# Mutating a minibinder against a SunI-like PH domain

The target is a sublancin immunity protein SunI-like PH domain-containing protein from Bacillaceae, possibly just one domain of it. Its site combines strands and loops, with exposed aromatic side chains, arginines and a glycine-rich stretch.

Target sequence: MFEVRVKHTGRTIKIRWQFFKVDIPAEDILDIYQDETYGGGPADAVRIGFPSATTDRIVMKTTKETYILFTTSPATILATLRK

The binder is a helical miniprotein of 94 residues.

Starting binder: SAEEFFEQLEELIEFQIEQFEEALDRASSGDRRPDPRFGRSMEGYYDDAMLGMRSQYRYVVREYGESEDDRLRFRDLYELFRRRMRRIWRRYRR

In silico complex, binder last:
């Protein structure tokens, strides 16, 4: 399955996965961290990516939504999000 | 197109169900080395799979669900996913 792709271009965070396209103003981001457990967090969080036994969760809290990204490359995603 | 999204969603649903069932089979076997997070996170995996598909369903309906027929087709696929996953999960918990 395709991995979640993240780009930080200018003042926009762009998240792409399958048919999902989400653009988030960088100024809206409140917190970003890796969650090393499966499950938990708000039921209403927007989940992007393919959860599996081997994927890690990245939580991204924003002024509008909380996002949970599933990835096998959490260090790469975090580095991009924190630029 | 709507038809391409139906096909993509259906493939995603089938793959998610298959991967979840395989993960539960590994958890039940006893002879395979589990993922270190596996025993404590299988319910979490189930929850994330269910809530993840809900996010994907809501996105598709919002972006491509302009006709009632398309919304019903998306809903039917989503309900199939939920029914299949619940059945698999109930079997595992016994």
């Amino acid at each position: 399955m395709f991995e979640v792709r993240v780009k930080h271009t200018g003042r926009t965070i762009k998240i792409r996965w399958q048919f999902f396209k989400v653009d988030i103003p960088a100024e809206d981001i409140l917190d970003i961290y890796q969650d090393e457990t499966y499950g938990g967090g708000p039921a209403d969080a927007v989940r992007i990516g393919f959860p599996s036994a081997t994927t890690d969760r990245i939580v991204m809290k924003t002024t509008k939504e909380t996002y949970i990204l599933f990835t096998t490359s959490p260090a790469t995603i975090l580095a991009t999000l924190r630029k | 197109s709507a038809e391409e999204f139906f096909e993509q969603l259906e493939e995603l649903i089938e793959f998610q169900i298959e991967q979840f069932e395989e993960a539960l089979d590994r958890a039940s076997s006893g002879d395979r080395r589990p993922d270190p997070r596996f025993g404590r996170s299988m319910e979490g995996y189930y929850d994330d799979a269910m809530l993840g598909m809900r996010s994907q369903y809501r996105y598709v309906v919002r972006e491509y669900g302009e006709s009632e027929d398309d919304r019903l087709r998306f809903r039917d696929l989503y309900e199939l996913f939920r029914r299949r996953m619940r059945r698999i999960w109930r079997r595992y918990r016994r």

At the start, binder helix 1 lies against target Trp17, Phe19, Phe50 and Pro51. Helix 2 stretches from target Tyr38 to Phe20, with binder Asp48 forming salt bridges to target Arg47 and Arg57.

All structures and outcomes here are computed predictions, with nothing measured. Each trial mutates the best design so far, called the reference, and is compared with it.

## Trial 1

Problem: How would predicted binding shift if the binder took on L9I, R37Y and S41M?

Solution: It would likely weaken sharply, so the starting design remains the reference. On helix 2, Tyr37 gains a hydrogen bond to target Tyr38, which Met41 contacts as serine did. On helix 1, Ile9 gives up a marginal contact with target Phe19. Binder Arg54 also loses its hydrogen bond to the backbone of target Ala43. No single mutation can be blamed.

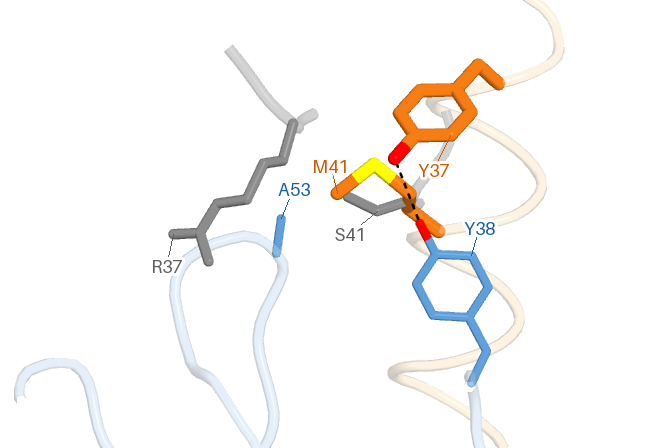
R37Y and S41M near target Tyr38 and Ala53, with the old binder overlaid on the new pose, old side chains gray, new ones orange and target residues blue. Each close-up shows one of several predicted models, with close polar atoms joined by dashes; the text follows the consensus of the predictions, so the two can differ.

## Trial 2

Problem: Is the L51D variant predicted to be a weaker or stronger partner?

Solution: Weaker, it appears, and it is dropped. Leu51, on helix 2, rests against target Ala43 and Arg47. Aspartate leaves Ala43 and forms a salt bridge with that arginine, but binder Asp48 loses its own bridge to it. The mutation seems merely to relocate a charge pair while sacrificing nonpolar contact.

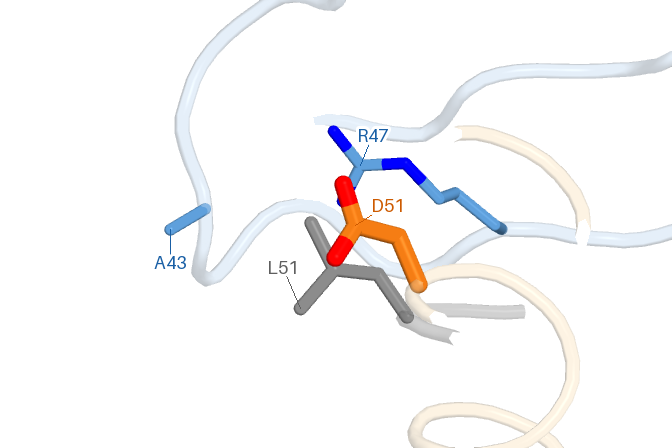
L51D beside target Ala43 and Arg47.

## Trial 3

Problem: What impact does Y59L have on computed binding strength?

Solution: Very little, and the reference keeps Tyr59. This helix 2 tyrosine lies against target Phe19 and Phe20 and hydrogen-bonds to the backbone of Phe19 and Lys21. Leucine cannot make those bonds, but it contacts target Phe20 and Val22. Hydrophobic contact may be enough to compensate.

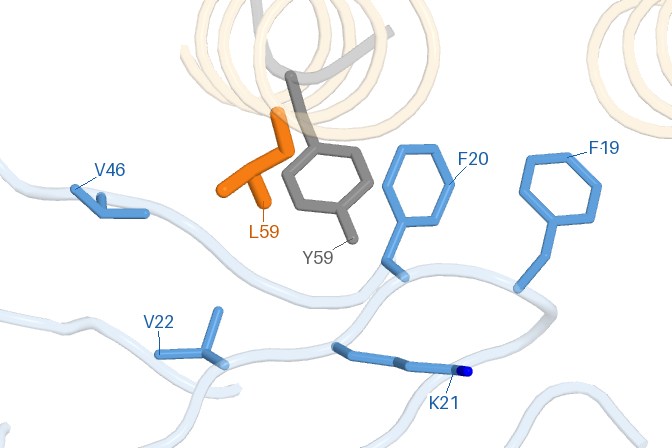
Y59L with target Phe19, Phe20, Lys21 and Val22.

## Trial 4

Problem: How is modelled binding affected by D47R?

Solution: Positively, and this variant becomes the reference. Binder Asp47, on helix 2, has no lasting contact with the target. The longer arginine reaches the glycine-rich loop and hydrogen-bonds to the backbone of target Gly39 and Gly41. Glycines leave backbone carbonyls accessible to such a donor, which probably outweighs repulsion from the target's own Arg47 nearby.

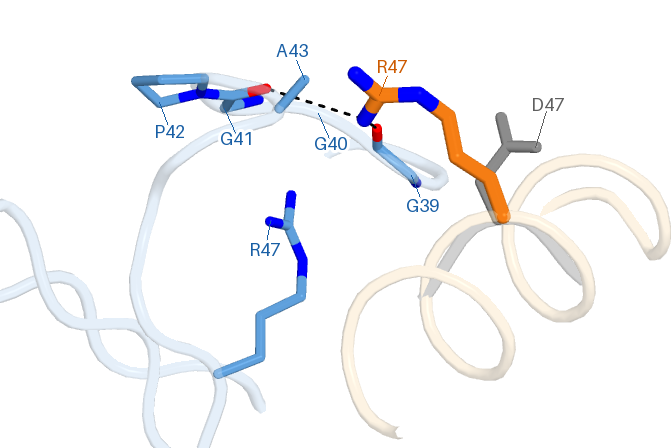
D47R beside the target's Gly39 to Ala43 loop and Arg47.

## Trial 5

Problem: What would Y59R do to predicted binding?

Solution: It would likely weaken it greatly, so Tyr59 stays. Arginine only grazes target Phe20, Lys21 and their neighbors, losing the tyrosine's packing and backbone hydrogen bonds. Binder Arg47 also lets go of target Gly41. Since leucine is tolerated at position 59, the trouble is plausibly a charge placed on a largely hydrophobic patch.

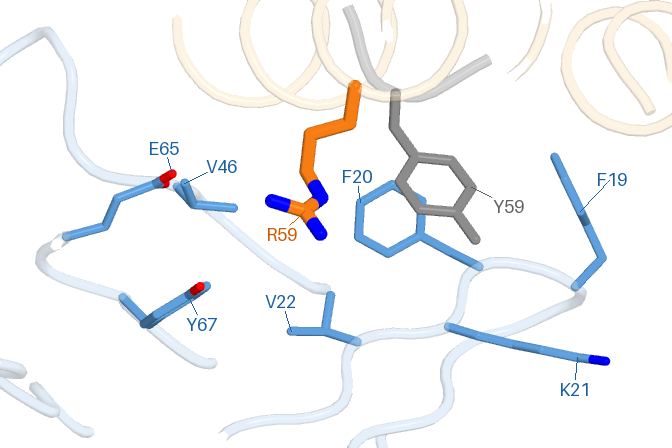
Y59R near target Phe19, Phe20, Lys21, Val22 and Glu65.

## Trial 6

Problem: Does Q19L make the binder a weaker or stronger partner in the model?

Solution: Apparently neither, and the reference is unchanged. Binder Gln19, on helix 1, touches target Phe50 in the starting design but has no consistent contact in the current reference. Leucine finds none either, so its hydrophobic surface has nothing on the target to cover.

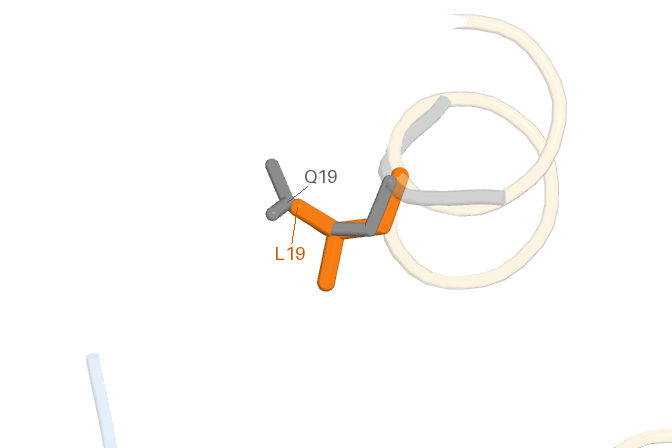
Q19L, with no target residue close enough to draw.

## Trial 7

Problem: What is the expected impact of L9I alone on binding strength?

Solution: Strength is essentially unaffected, and Leu9 stays. In this reference the helix 1 leucine contacts target Phe19, and isoleucine, similar in size and hydrophobicity, does too. This hints that the loss in trial 1 comes from the other mutations or the combination, although the reference has since changed.

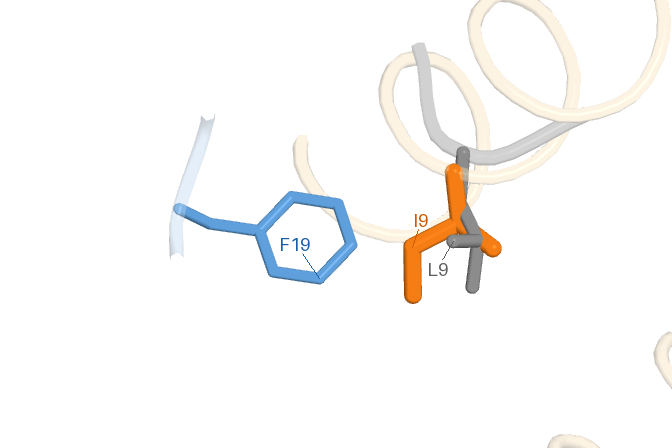
L9I next to target Phe19.

## Trial 8

Problem: How does predicted binding respond to S41W?

Solution: Very negatively, so the mutation is discarded. Binder Ser41 sits against target Tyr38, and tryptophan reaches both Tyr38 and Ala53. However, binder Phe15 comes away from target Phe50, and binder Arg54 loses its hydrogen bond to target Ala43. The large ring may shift the whole binder, a reading that also fits methionine in trial 1.

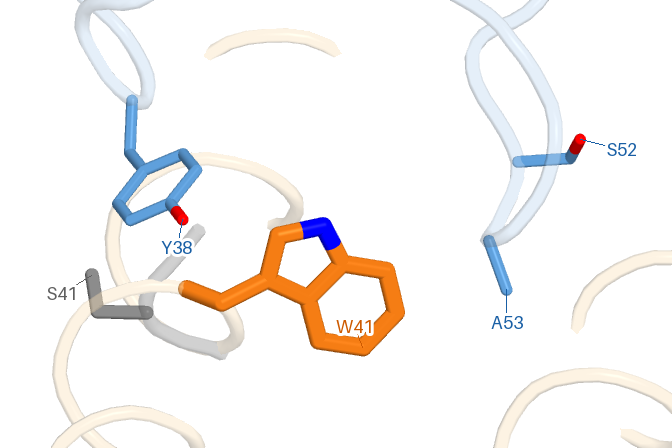
S41W among target Tyr38, Ser52 and Ala53.

## Trial 9

Problem: How would computed binding shift with Q56M?

Solution: It would probably not shift much, and the reference stands. Gln56, on helix 2, lies against target Trp17 and Phe20. Methionine keeps those contacts and adds target Phe19. A nonpolar side chain seems compatible with this aromatic cluster, but the extra contact brings no clear benefit.

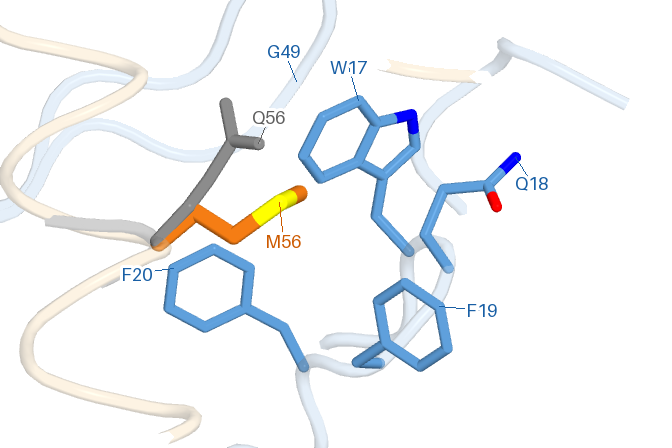
Q56M facing target Trp17, Phe19 and Phe20.

## Trial 10

Problem: Is the variant with F38M, L51I and Q56N a weaker or stronger partner, as modelled?

Solution: Much weaker, it appears, and none of these helix 2 mutations is kept. Met38 picks up target Ala53, but Ile51 loses target Ala43 and the shorter Asn56 loses target Trp17. Binder Arg47 and Arg54 also give up hydrogen bonds to target Gly41 and Ala43. Looser contact with both loop and aromatic cluster may explain the drop, though the individual effects cannot be separated.

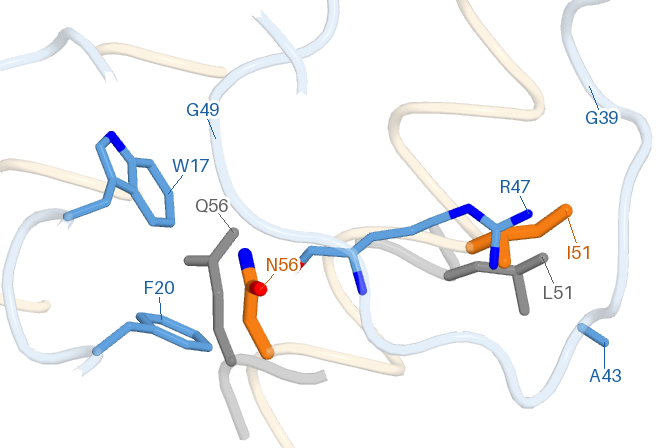
Q56N and L51I with target Trp17, Phe20, Ala43 and Arg47.

## Trial 11

Problem: What impact do Q16N, R47Y and L51Y have on predicted binding strength?

Solution: It decreases steeply, and the reference holds. Asn16, on helix 1, still meets target Phe50, and Tyr51 still meets target Ala43 and Arg47. Tyr47, however, makes no stable contact, so the hydrogen bonds to target Gly39 and Gly41 vanish. Given trial 4, that loss is a likely contributor, although this trial does not isolate it.

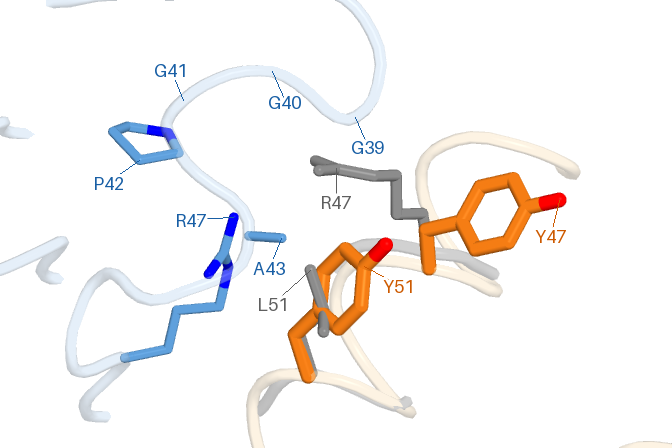
R47Y and L51Y beside the target's Gly39 to Ala43 loop and Arg47.

## Trial 12

Problem: How is computed binding affected by F15M, L51F and R54K?

Solution: Negatively, so all are set aside. Met15, on helix 1, retains target Phe2 and Phe50, and Phe51 retains target Ala43 and Arg47. Lys54, on helix 2, lacks the arginine's hydrogen bond to the backbone of target Ala43, and binder Arg47 loses target Gly41. A poorer hold on this loop is a plausible cause, with each mutation's share unknown.

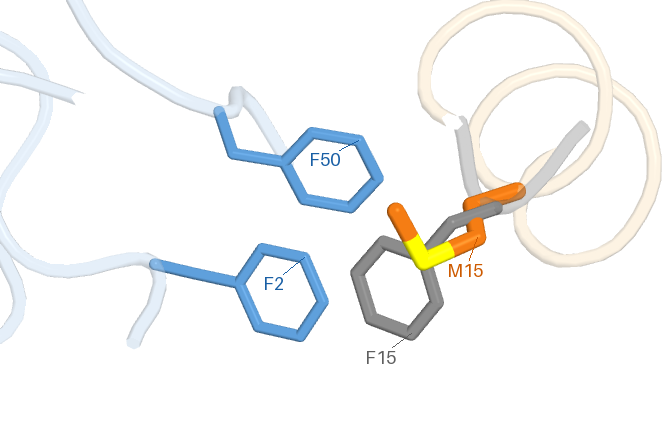
F15M beside target Phe2 and Phe50.

## Trial 13

Problem: Would predicted binding shift if the binder took on F5V?

Solution: Probably not, and Phe5 stays. Near the start of helix 1, phenylalanine and the smaller valine both contact target Phe19. Binder Gln56 also reaches that ring in the variant. Position 5 apparently needs no aromatic ring of its own.

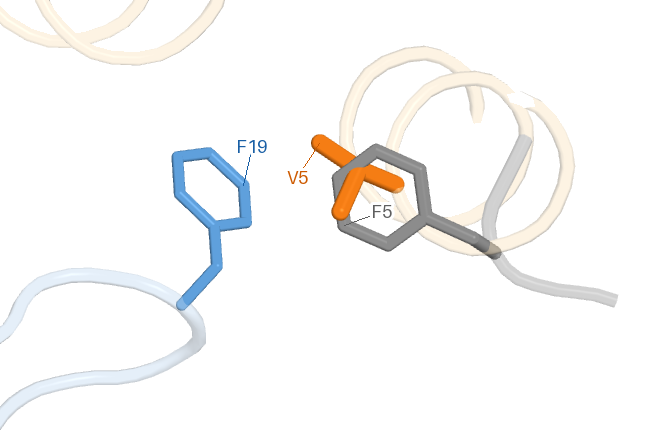
F5V next to target Phe19.

## Trial 14

Problem: Is the F15L variant expected to be a weaker or stronger partner?

Solution: Neither, it seems, so the reference keeps Phe15. The phenylalanine touches target Phe2 and Phe50, whereas leucine touches only Phe50. This suggests that the Phe2 contact is dispensable and that an aliphatic side chain covers Phe50 adequately.

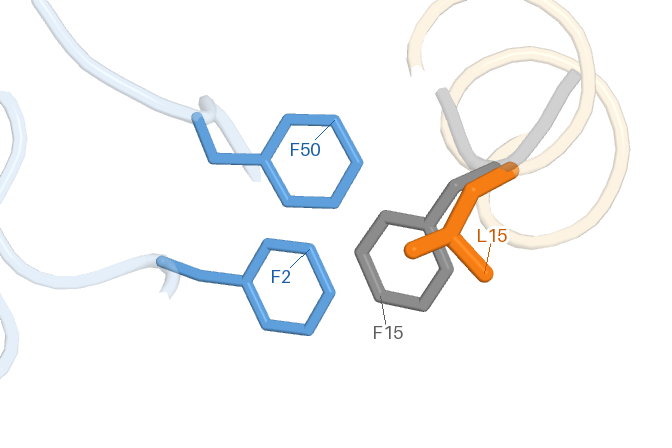
F15L beside target Phe2 and Phe50.

## Trial 15

Problem: What impact do Q8H, L12V and Q56V have on modelled binding strength?

Solution: It increases, and this variant becomes the reference. On helix 1, Gln8 only skims target Phe19, whereas His8 packs against Gln18 and Phe19 and hydrogen-bonds to Gln18. Val12 trades target Phe2 for Phe19 while keeping Gln18 and Phe50. On helix 2, Val56 adds target Phe19 to Trp17 and Phe20. Enclosing that ring more fully may help, but the credit belongs to the set, especially as Q56M reaches it with no clear gain.

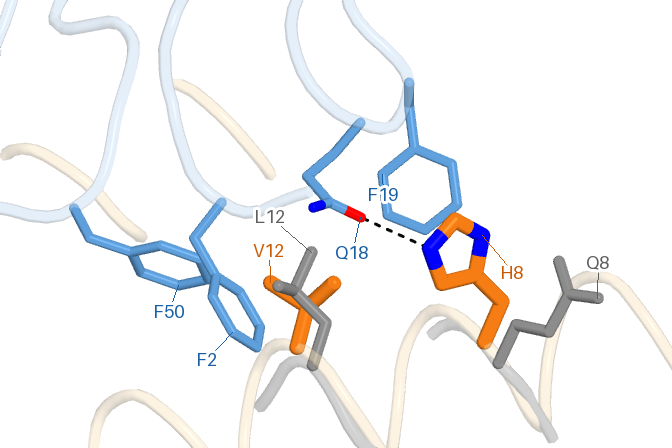
L12V and Q8H with target Phe2, Gln18, Phe19 and Phe50.

## Trial 16

Problem: How does M50A affect predicted binding?

Solution: Very negatively, and Met50 is retained. Neither side chain at this helix 2 position makes lasting contact with the target, so direct contacts do not explain the result. Binder Leu9 and Val12 both lose target Phe19, which hints that methionine supports the binder's shape or orientation.

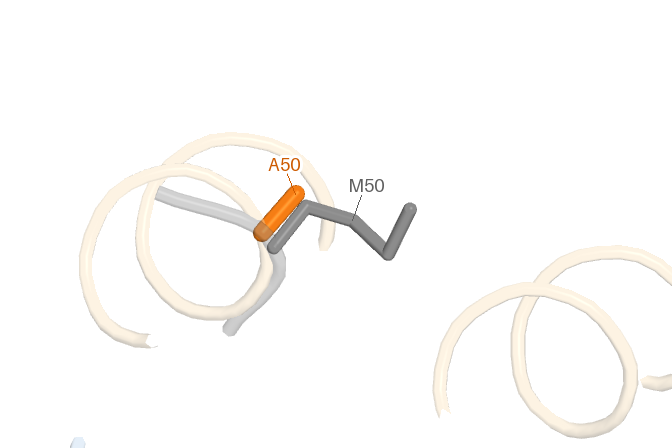
M50A, with no target residue within drawing range.

## Trial 17

Problem: How would computed binding shift with R93L?

Solution: It would probably stay about level, and Arg93 remains. This position lies at the end of helix 3, where neither arginine nor leucine engages the target. Removing the charge appears to matter little to the interface.

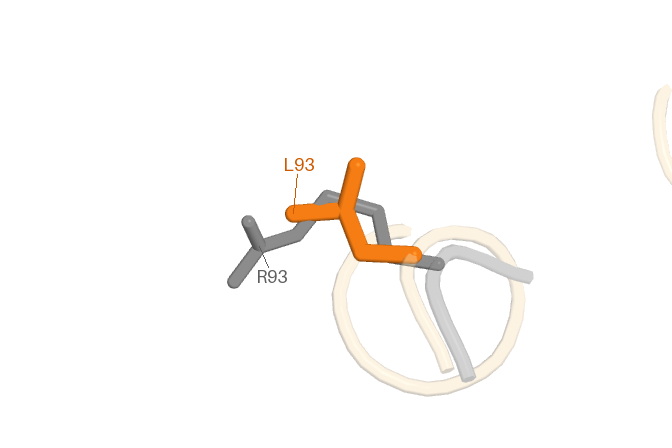
R93L, with no target residue near enough to show.

## Trial 18

Problem: Do S41G, A49K and Y59D make a weaker or stronger predicted partner?

Solution: A far weaker one, it appears, and these helix 2 mutations are dropped. Lys49 gains a hydrogen bond to the backbone of target Pro51, which alanine only brushes. But Gly41 loses target Tyr38 and Ala53, and Asp59 keeps Phe20 while losing Phe19 and the hydrogen bond to Lys21. A charge at position 59 echoes trial 5, and glycine may loosen the helix, though neither effect is isolated.

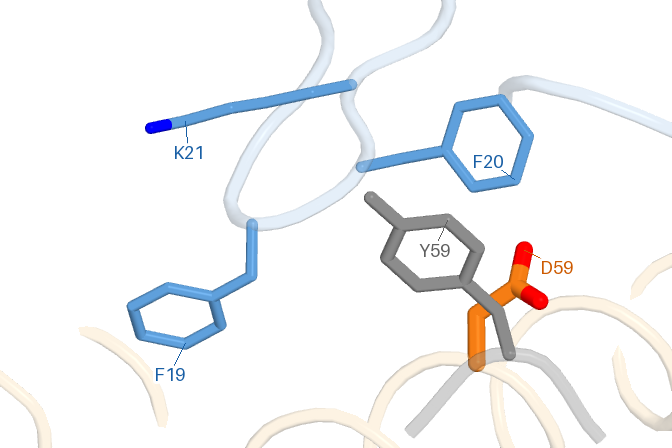
Y59D beside target Phe19, Phe20 and Lys21.

## The final design

The best design is the reference from trial 15, carrying Q8H, L12V, D47R and Q56V. It is predicted to bind better than the start, with a confidently modelled interface.

Final binder: SAEEFFEHLEEVIEFQIEQFEEALDRASSGDRRPDPRFGRSMEGYYRDAMLGMRSVYRYVVREYGESEDDRLRFRDLYELFRRRMRRIWRRYRR

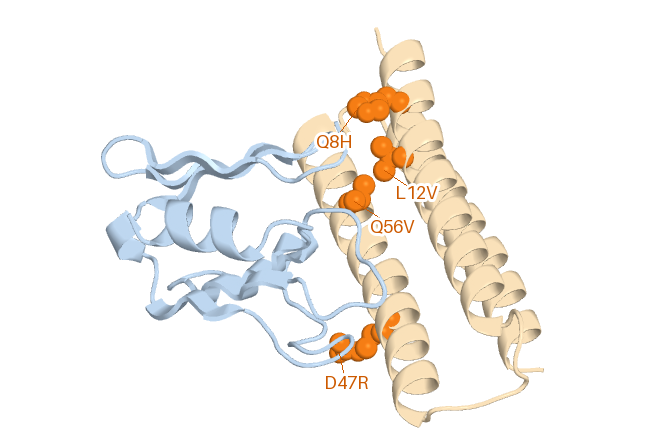
The final complex, with the target pale blue, the binder pale orange and side chains that differ from the start as orange spheres.

## What the target wants

The predictions favor largely nonpolar cover for target Trp17, Phe19, Phe20 and Phe50, supplied by binder positions 5, 9, 12, 15, 56, 59 and 60. His8, Val12 and Val56 help as a set, with histidine adding a hydrogen bond to target Gln18. Positions 5, 9 and 15 tolerate the aliphatic replacements tried alone, while position 59 suits tyrosine or leucine.

At the glycine-rich loop, they favor long hydrogen-bond donors: binder Arg47 for target Gly39 and Gly41, and probably Arg54 for target Ala43. The best design also keeps binder Asp48 paired with target Arg47 and Arg57, Leu51 against Ala43 and Arg47, and Tyr45 against Pro51 to Ala53.

They disfavor charge at binder positions 51 and 59, bulk at 41, and trimming Met50 to alanine. Every variant replacing Ser41 or Leu51 fares worse, though most carry other mutations too, so both residues look safest left alone.